The target was CsgE, a curli production assembly/transport component.

Target sequence: MGKDFYDLYYYRYNDNKINARKIVTISEEFSFARNTKIIISIDNEVIYEFLAKPDEEFLKNVADESVYATYLYLKNLEKQSKYFTQY

Starting binder sequence: GNYRPVIERRFLLNANGEEEELMDIFVTFKAEDLPEPVKAYAKVTKDKNGKLIADGSVSAKNLSEKKIKKIKKMFLKILKAKLGDKATIKIN

Here is the predicted structure of the unmutated complex.
């Protein structure tokens, strides 16, 4: 079994050196197609979701994509709050 | 069996293992023979040696002890799968 999606996500996030103090929720539930649906959310907003496959390469790819989606979300929040006077 | 748990794992970004509290795990159990969903919770921490410790509980009213034991066994199985067999797991 090796690694689950949480481990892949957490490890990849740390490699990207994104510093934010946000609570991430990763939820897993069965879909009607008997696949596990995985949802990543921050601030009650879904930032990425997918149907899990028992395929290590697939899980690695969606972990990369979900970390990138996390990065974009956090970057956009930074832009929205980035108003300051530099003197 | 025929249970379809919903598992939520909540954690703080940039927690790199220096904090004692690592994550929260919530599981909701639904089945036709349950009058309402049963909620389980575990707080996961790391001890000084980096060993994972899960302190969990199951919230159930109006359920037989037999059903509560069954749900606790399923919760334990989920926690072992998510945290590894080396984690210390306590379910109250």
């Amino acid at each position: 079994m090796g690694k689950d999606f949480y481990d892949l996500y957490y490890y990849r996030y740390n490699d990207n050196k994104i510093n934010a103090r946000k609570i991430v929720t990763i939820s897993e539930e069965f879909s009607f197609a008997r696949n596990t649906k995985i949802i990543i959310s921050i601030d009650n907003e879904v930032i990425y979701e997918f149907l899990a496959k028992p395929d290590e390469e697939f899980l690695k790819n969606v972990a990369d994509e979900s970390v990138y989606a996390t990065y974009l979300y956090l970057k956009n929040l930074e832009k929205q709050s980035k108003y300051f006077t530099q003197y | 069996g025929n249970y379809r748990p919903v598992i939520e794992r909540r954690f703080l970004l940039n927690a790199n293992g220096e904090e004692e509290e690592l994550m929260d795990i919530f599981v909701t159990f639904k089945a036709e023979d349950l009058p309402e969903p049963v909620k389980a919770y575990a707080k996961v921490t790391k001890d000084k040696n980096g060993k994972l410790i899960a302190d969990g509980s199951v919230s159930a009213k109006n359920l037989s002890e037999k059903k509560i034991k069954k749900i606790k066994k399923m919760f334990l199985k989920i926690l072992k799968a998510k945290l590894g067999d080396k984690a210390t797991i306590k379910i109250n």

Every structure and outcome below is a computed prediction, and none was measured in a laboratory.

## Design 1

With I7A+R9L+F11I, predicted binding was far poorer than for the starting binder, which remained the running best. These positions lay in the binder's first strand, whose backbone had hydrogen-bonded to target E28, I26 and V24. R9 had formed salt bridges with target D4 and E28, while F11 had nestled among target Y6, Y9, Y10, V24 and I26. The variant could not be placed reliably, perhaps because it lacked both the charge and the ring.

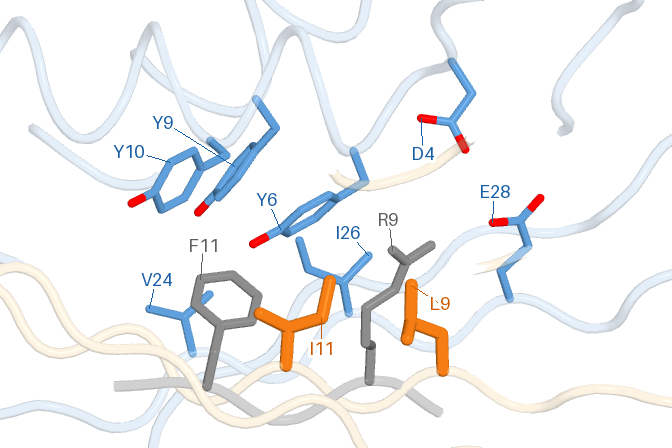
F11I and R9L (old side chains gray, new orange) are shown with target D4, Y6, Y9, Y10 and E28 (blue). Dashes in these pictures mark polar contacts in a single prediction; some don't hold up in repeat predictions, and the text doesn't count them.

## Design 2

Introducing R4N+E8T+R9F+L13W sharply decreased predicted affinity and left the binding arrangement uncertain. Binder R4 had rested on target F30, E8 on target T25 and S27, and the loop residue L13 on target Y13 and V24. Tryptophan may have fitted poorly there, but R9F also removed the charge behind the R9 salt bridges.

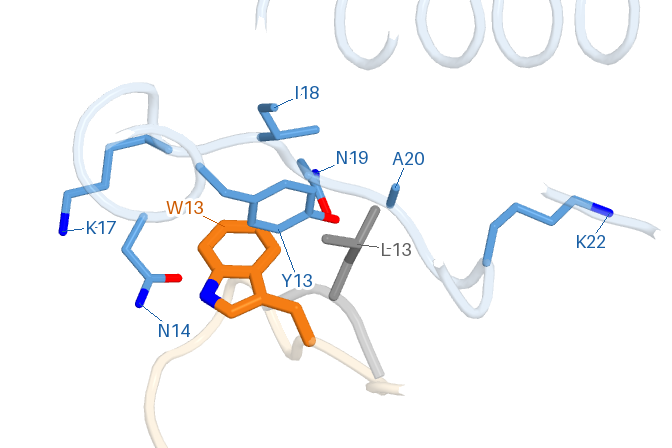
L13W is shown with target Y13, A20 and K22.

## Design 3

With R4D+R9Q+L12P+E18P, the binder was predicted to hold the target more firmly, and it became the running best. Q9 gave up the salt bridges but kept its contact with target Y6 and its backbone bond to target I26. Binder D4 only grazed target F30, P12 lost leucine's packing against target R21 and K22, and P18 made no lasting contact. These changes did not explain the gain.

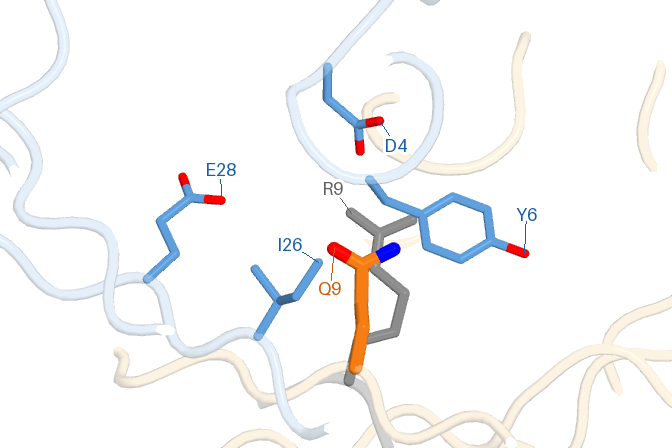
R9Q is shown with target D4, Y6, I26 and E28.

## Design 4

Against the running best, E8M+Q9Y+L13M was predicted to bind far more weakly. It enlarged the strand side chain facing target Y6, removed a charge beside target T25 and S27, and replaced the branched leucine on target Y13 and V24 with flexible methionine. No dependable complex emerged to show which mattered.

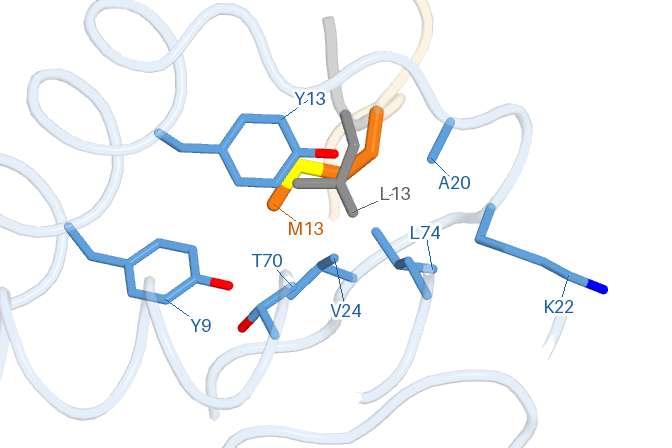
L13M is shown with target Y9, Y13 and V24.

## Design 5

For Q9R+I25L+K82Q, predicted binding was lower. R9 regained a salt bridge to target E28, but K82Q, in the binder's helix, removed those to target D4 and E28. Position 25 stayed out of steady contact. This acidic patch may have been better served from the helix than from the strand.

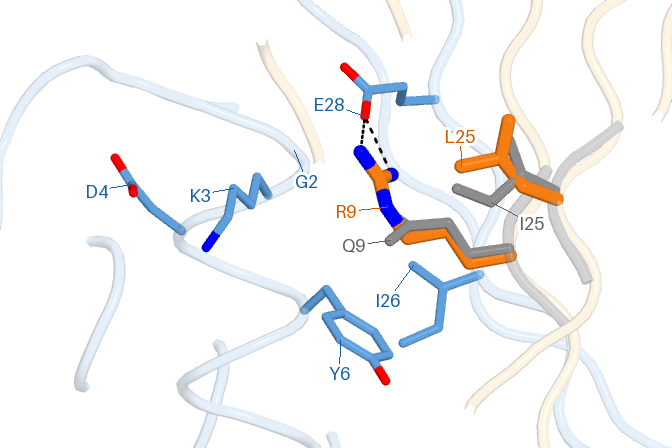
Q9R and I25L are shown with target D4, Y6, I26 and E28.

## Design 6

When Q9P+E21Q+K51R+L52P was made, expected binding was much poorer, with no reliable placement. Of these positions, only Q9 had steadily touched the target. Proline lacks an amide hydrogen and restricts the backbone, so it plausibly disrupted strand pairing at target I26, although L52P could also have disturbed the binder's fourth strand.

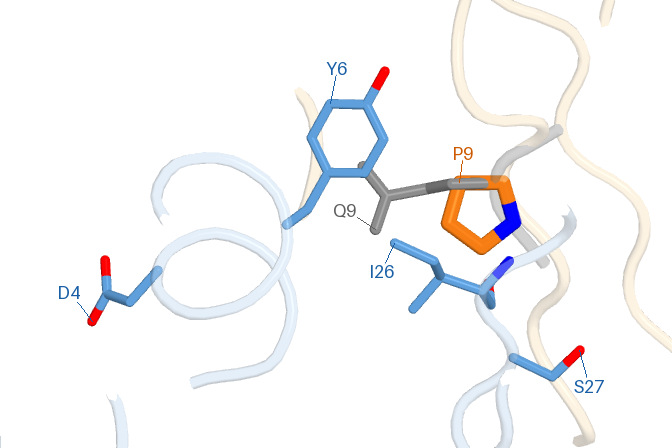
Q9P is shown with target Y6, I26 and S27.

## Design 7

Introducing N2F+P5M+D33E increased predicted affinity, and these swaps were carried forward in the new running best. F2, in a loop, packed against target F32, where asparagine had made no steady contact. P5 had merely brushed the target, whereas M5 lay against target F30 and hydrogen-bonded to its backbone.

Nearby, binder I7 gained contact with target F30, and binder D4 met target S31 and bonded to the backbone of target F32. E33 stayed off the interface. Replacing proline probably extended the strand pairing, although its contribution was not isolated.

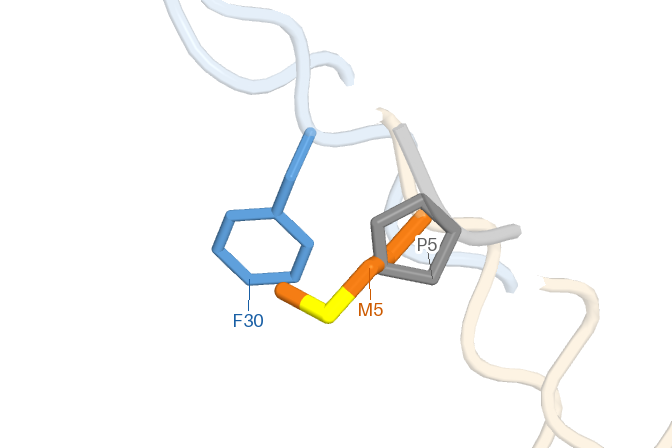
P5M is shown with target F30.

## Design 8

With F2N+Q9L+P12L, the modelled binder held the target less firmly. N2 and L9 kept their predecessors' contacts, and L12 regained target R21 and K22. However, binder L13 lost a backbone bond to target A20 present in the running best, suggesting that P12 might have helped position the adjoining loop.

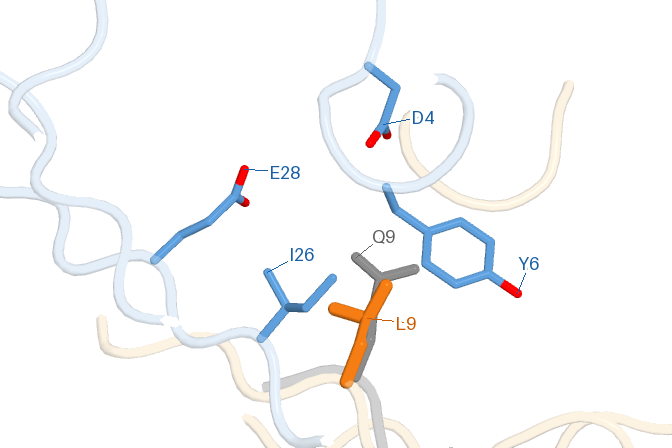
Q9L is shown with target D4, Y6, I26 and E28.

## Design 9

The I7V+Q9L+R10Q+N14A variant was predicted to bind far more weakly than the running best. V7 and L9 preserved the existing contacts, while Q10 lost arginine's contact with target I23 but hydrogen-bonded to target T25. The backbone bond to target A20 moved from binder L13 to A14. Such modest changes did not account for so large a decline.

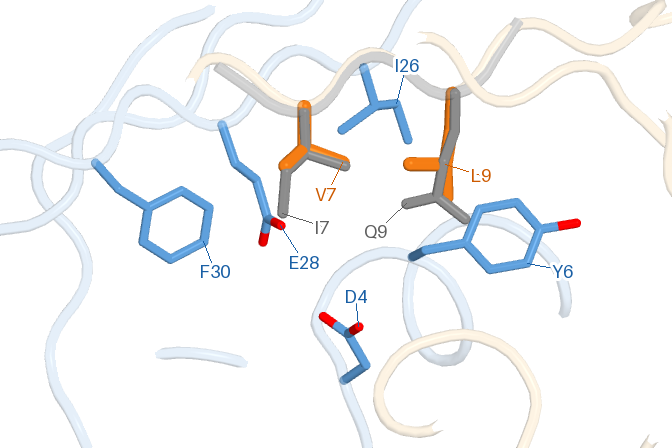
Q9L and I7V are shown with target Y6, I26, E28 and F30.

## Design 10

For M5Q+I7E+P12A+A81L, computed binding was far lower, and no credible complex formed. M5 and I7 had both offered nonpolar surfaces to target F30. Polar replacements probably suited that ring less well, and E7 may also have been repelled by target E28.

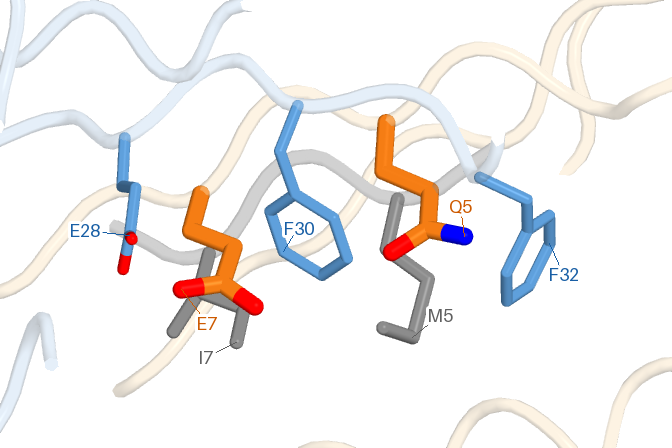
I7E and M5Q are shown with target E28, F30 and F32.

## Design 11

Once D4R+M5L+L13F+K30S was made, predicted binding was much poorer, and the binder's position was unresolved. Both ends of the paired strand had been altered: binder D4 and M5 had engaged target F30 to F32, while L13 had bonded to the backbone of target A20 and K22. Either end could have been responsible.

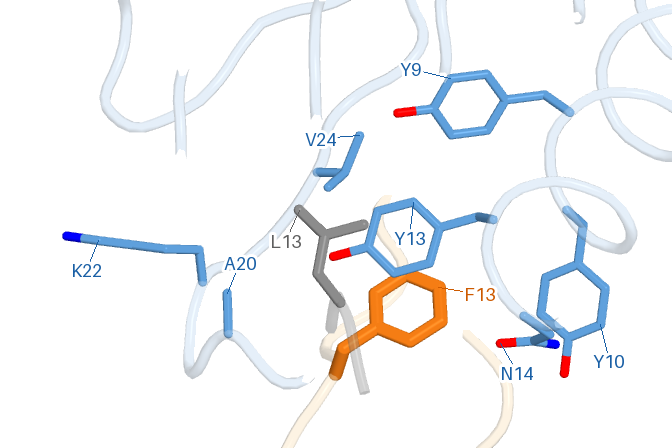
L13F is shown with target Y13, A20, K22 and V24.

## Design 12

Introducing I7A+Q9R+K82L greatly decreased predicted affinity. Although R9 formed a salt bridge with target E28, positions 7 and 9 lost their backbone bonds. L82 traded lysine's salt bridges for contact with target F30, and binder F2 and D4 lost their hold on target F32 and S31. The strand appeared to have partly peeled away.

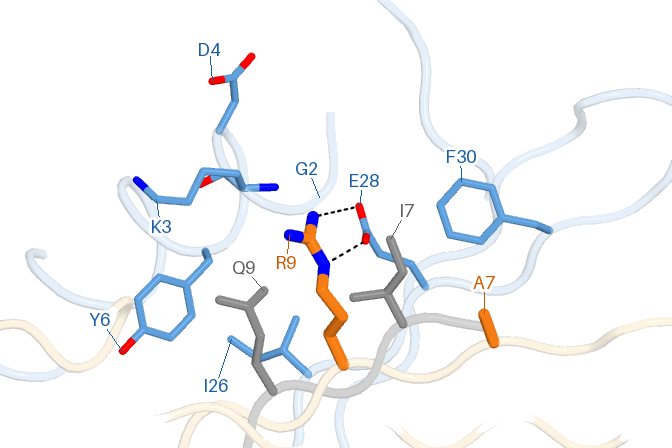
Q9R and I7A are shown with target D4, I26, E28 and F30.

## Design 13

With F2L+R10F+M23Q, the binder was expected to hold the target far less firmly. F2 had contacted target F32, R10 had lain across target I23 and T25, and M23 had reached target Y6 from the second strand. Polar glutamine may have suited that tyrosine poorly, but without a trustworthy structure the cause stayed open.

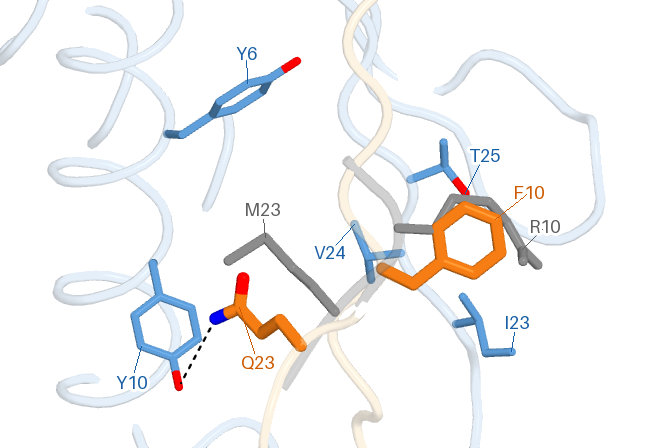
R10F and M23Q are shown with target Y6, I23 and T25.

## Design 14

Compared with the running best, D4R+E21A+D24E bound far more weakly in the prediction. R4 gained a salt bridge to target E29 but lost aspartate's bond to the backbone of target F32. Binder E8 also left target T25, and L13 lost its bond to target A20. Neither other swap made steady contact, so D4R was the likeliest cause.

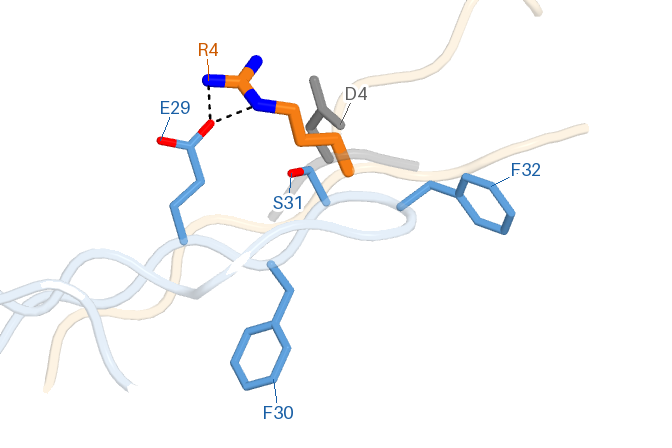
D4R is shown with target E29, S31 and F32.

## Design 15

For F2N+D4R+M5L+F26I, predicted binding was much lower. N2 still met target F32, and binder position 26 remained off the interface. R4 only skimmed target F30 and S31, while L5 kept its backbone bond but no longer packed against target F30. This end of the strand had apparently loosened.

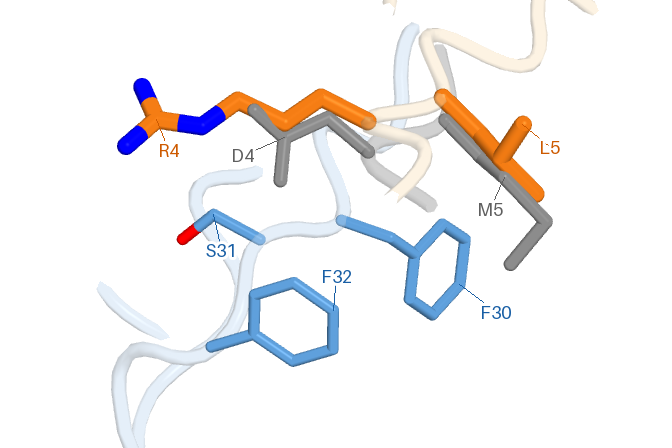
M5L and D4R are shown with target F30, S31 and F32.

## Design 16

When I7R+L13F+M23L was made, expected binding was far poorer, with no convincing placement. I7R put a charge where isoleucine had met target F30, L13F enlarged the side chain facing target Y13 and V24, and M23L added branching beside target Y6. Any of these could have spoiled the fit.

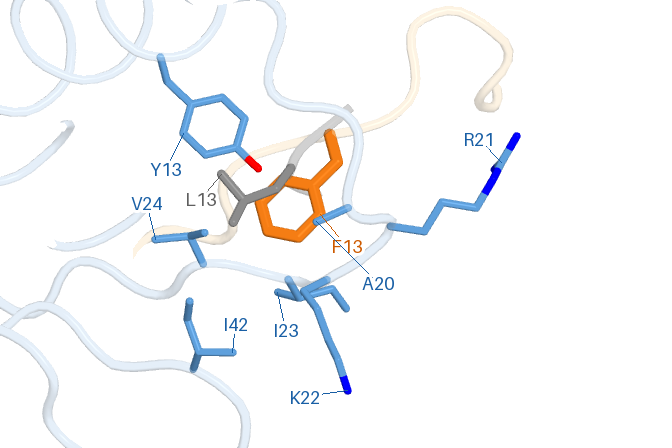
L13F is shown with target Y13, K22, V24 and I42.

## Design 17

Introducing M5W+L13K+K82R strongly decreased predicted affinity. W5 preserved methionine's contacts, and R82 kept the salt bridge to target E28 but not to target D4. K13 lost all of leucine's packing and backbone bonds, although binder F11 now reached target Y13. A charged side chain probably suited the largely nonpolar surface of target Y13 and V24 poorly.

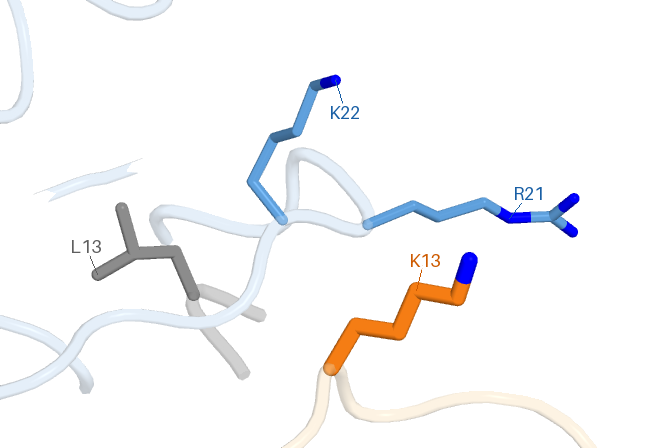
L13K is shown with target R21 and K22, with the old binder overlaid on the new pose.

## What the predictions favored

Design 7 was the best overall, with predicted binding far better than the starting binder's. It combined R4D+R9Q+L12P+E18P with N2F+P5M+D33E.

Final binder sequence: GFYDMVIEQRFPLNANGPEEELMDIFVTFKAEELPEPVKAYAKVTKDKNGKLIADGSVSAKNLSEKKIKKIKKMFLKILKAKLGDKATIKIN

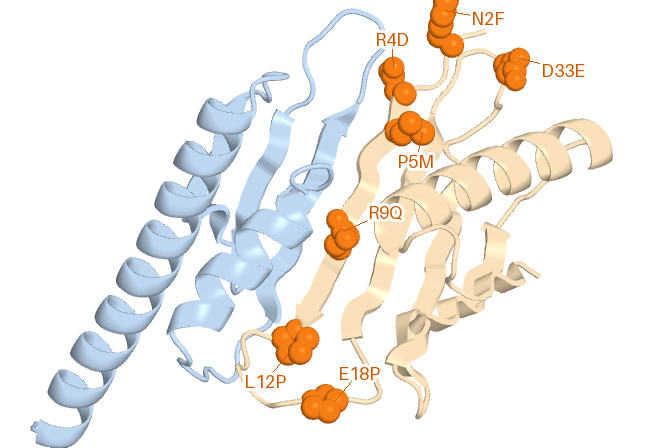
The final complex is shown with the target pale blue, the binder pale orange and side chains changed from the start as orange spheres.

Because swaps always came in groups, preferences at single positions remained inferences. The predictions favored a binder strand paired with target V24 to F30 through the backbones of positions 5, 7, 9 and 11. At one end, they favored aromatic F2 against target F32, a short hydrogen-bonding aspartate at position 4, and nonpolar M5 and I7 against target F30. Farther along, they favored neutral Q9 and nonpolar M23 beside target Y6, the long R10 across target I23 and T25, aromatic F11 among the target's tyrosines, and leucine at position 13. Binder K82 supplied the positive charge for target D4 and E28.

The predictions disfavored designs that replaced L13 or K82, shrank or charged position 7, put proline or an aromatic ring at position 9, or returned arginine to position 4. A new salt bridge did not rescue designs that lost hydrogen bonds to the target's backbone.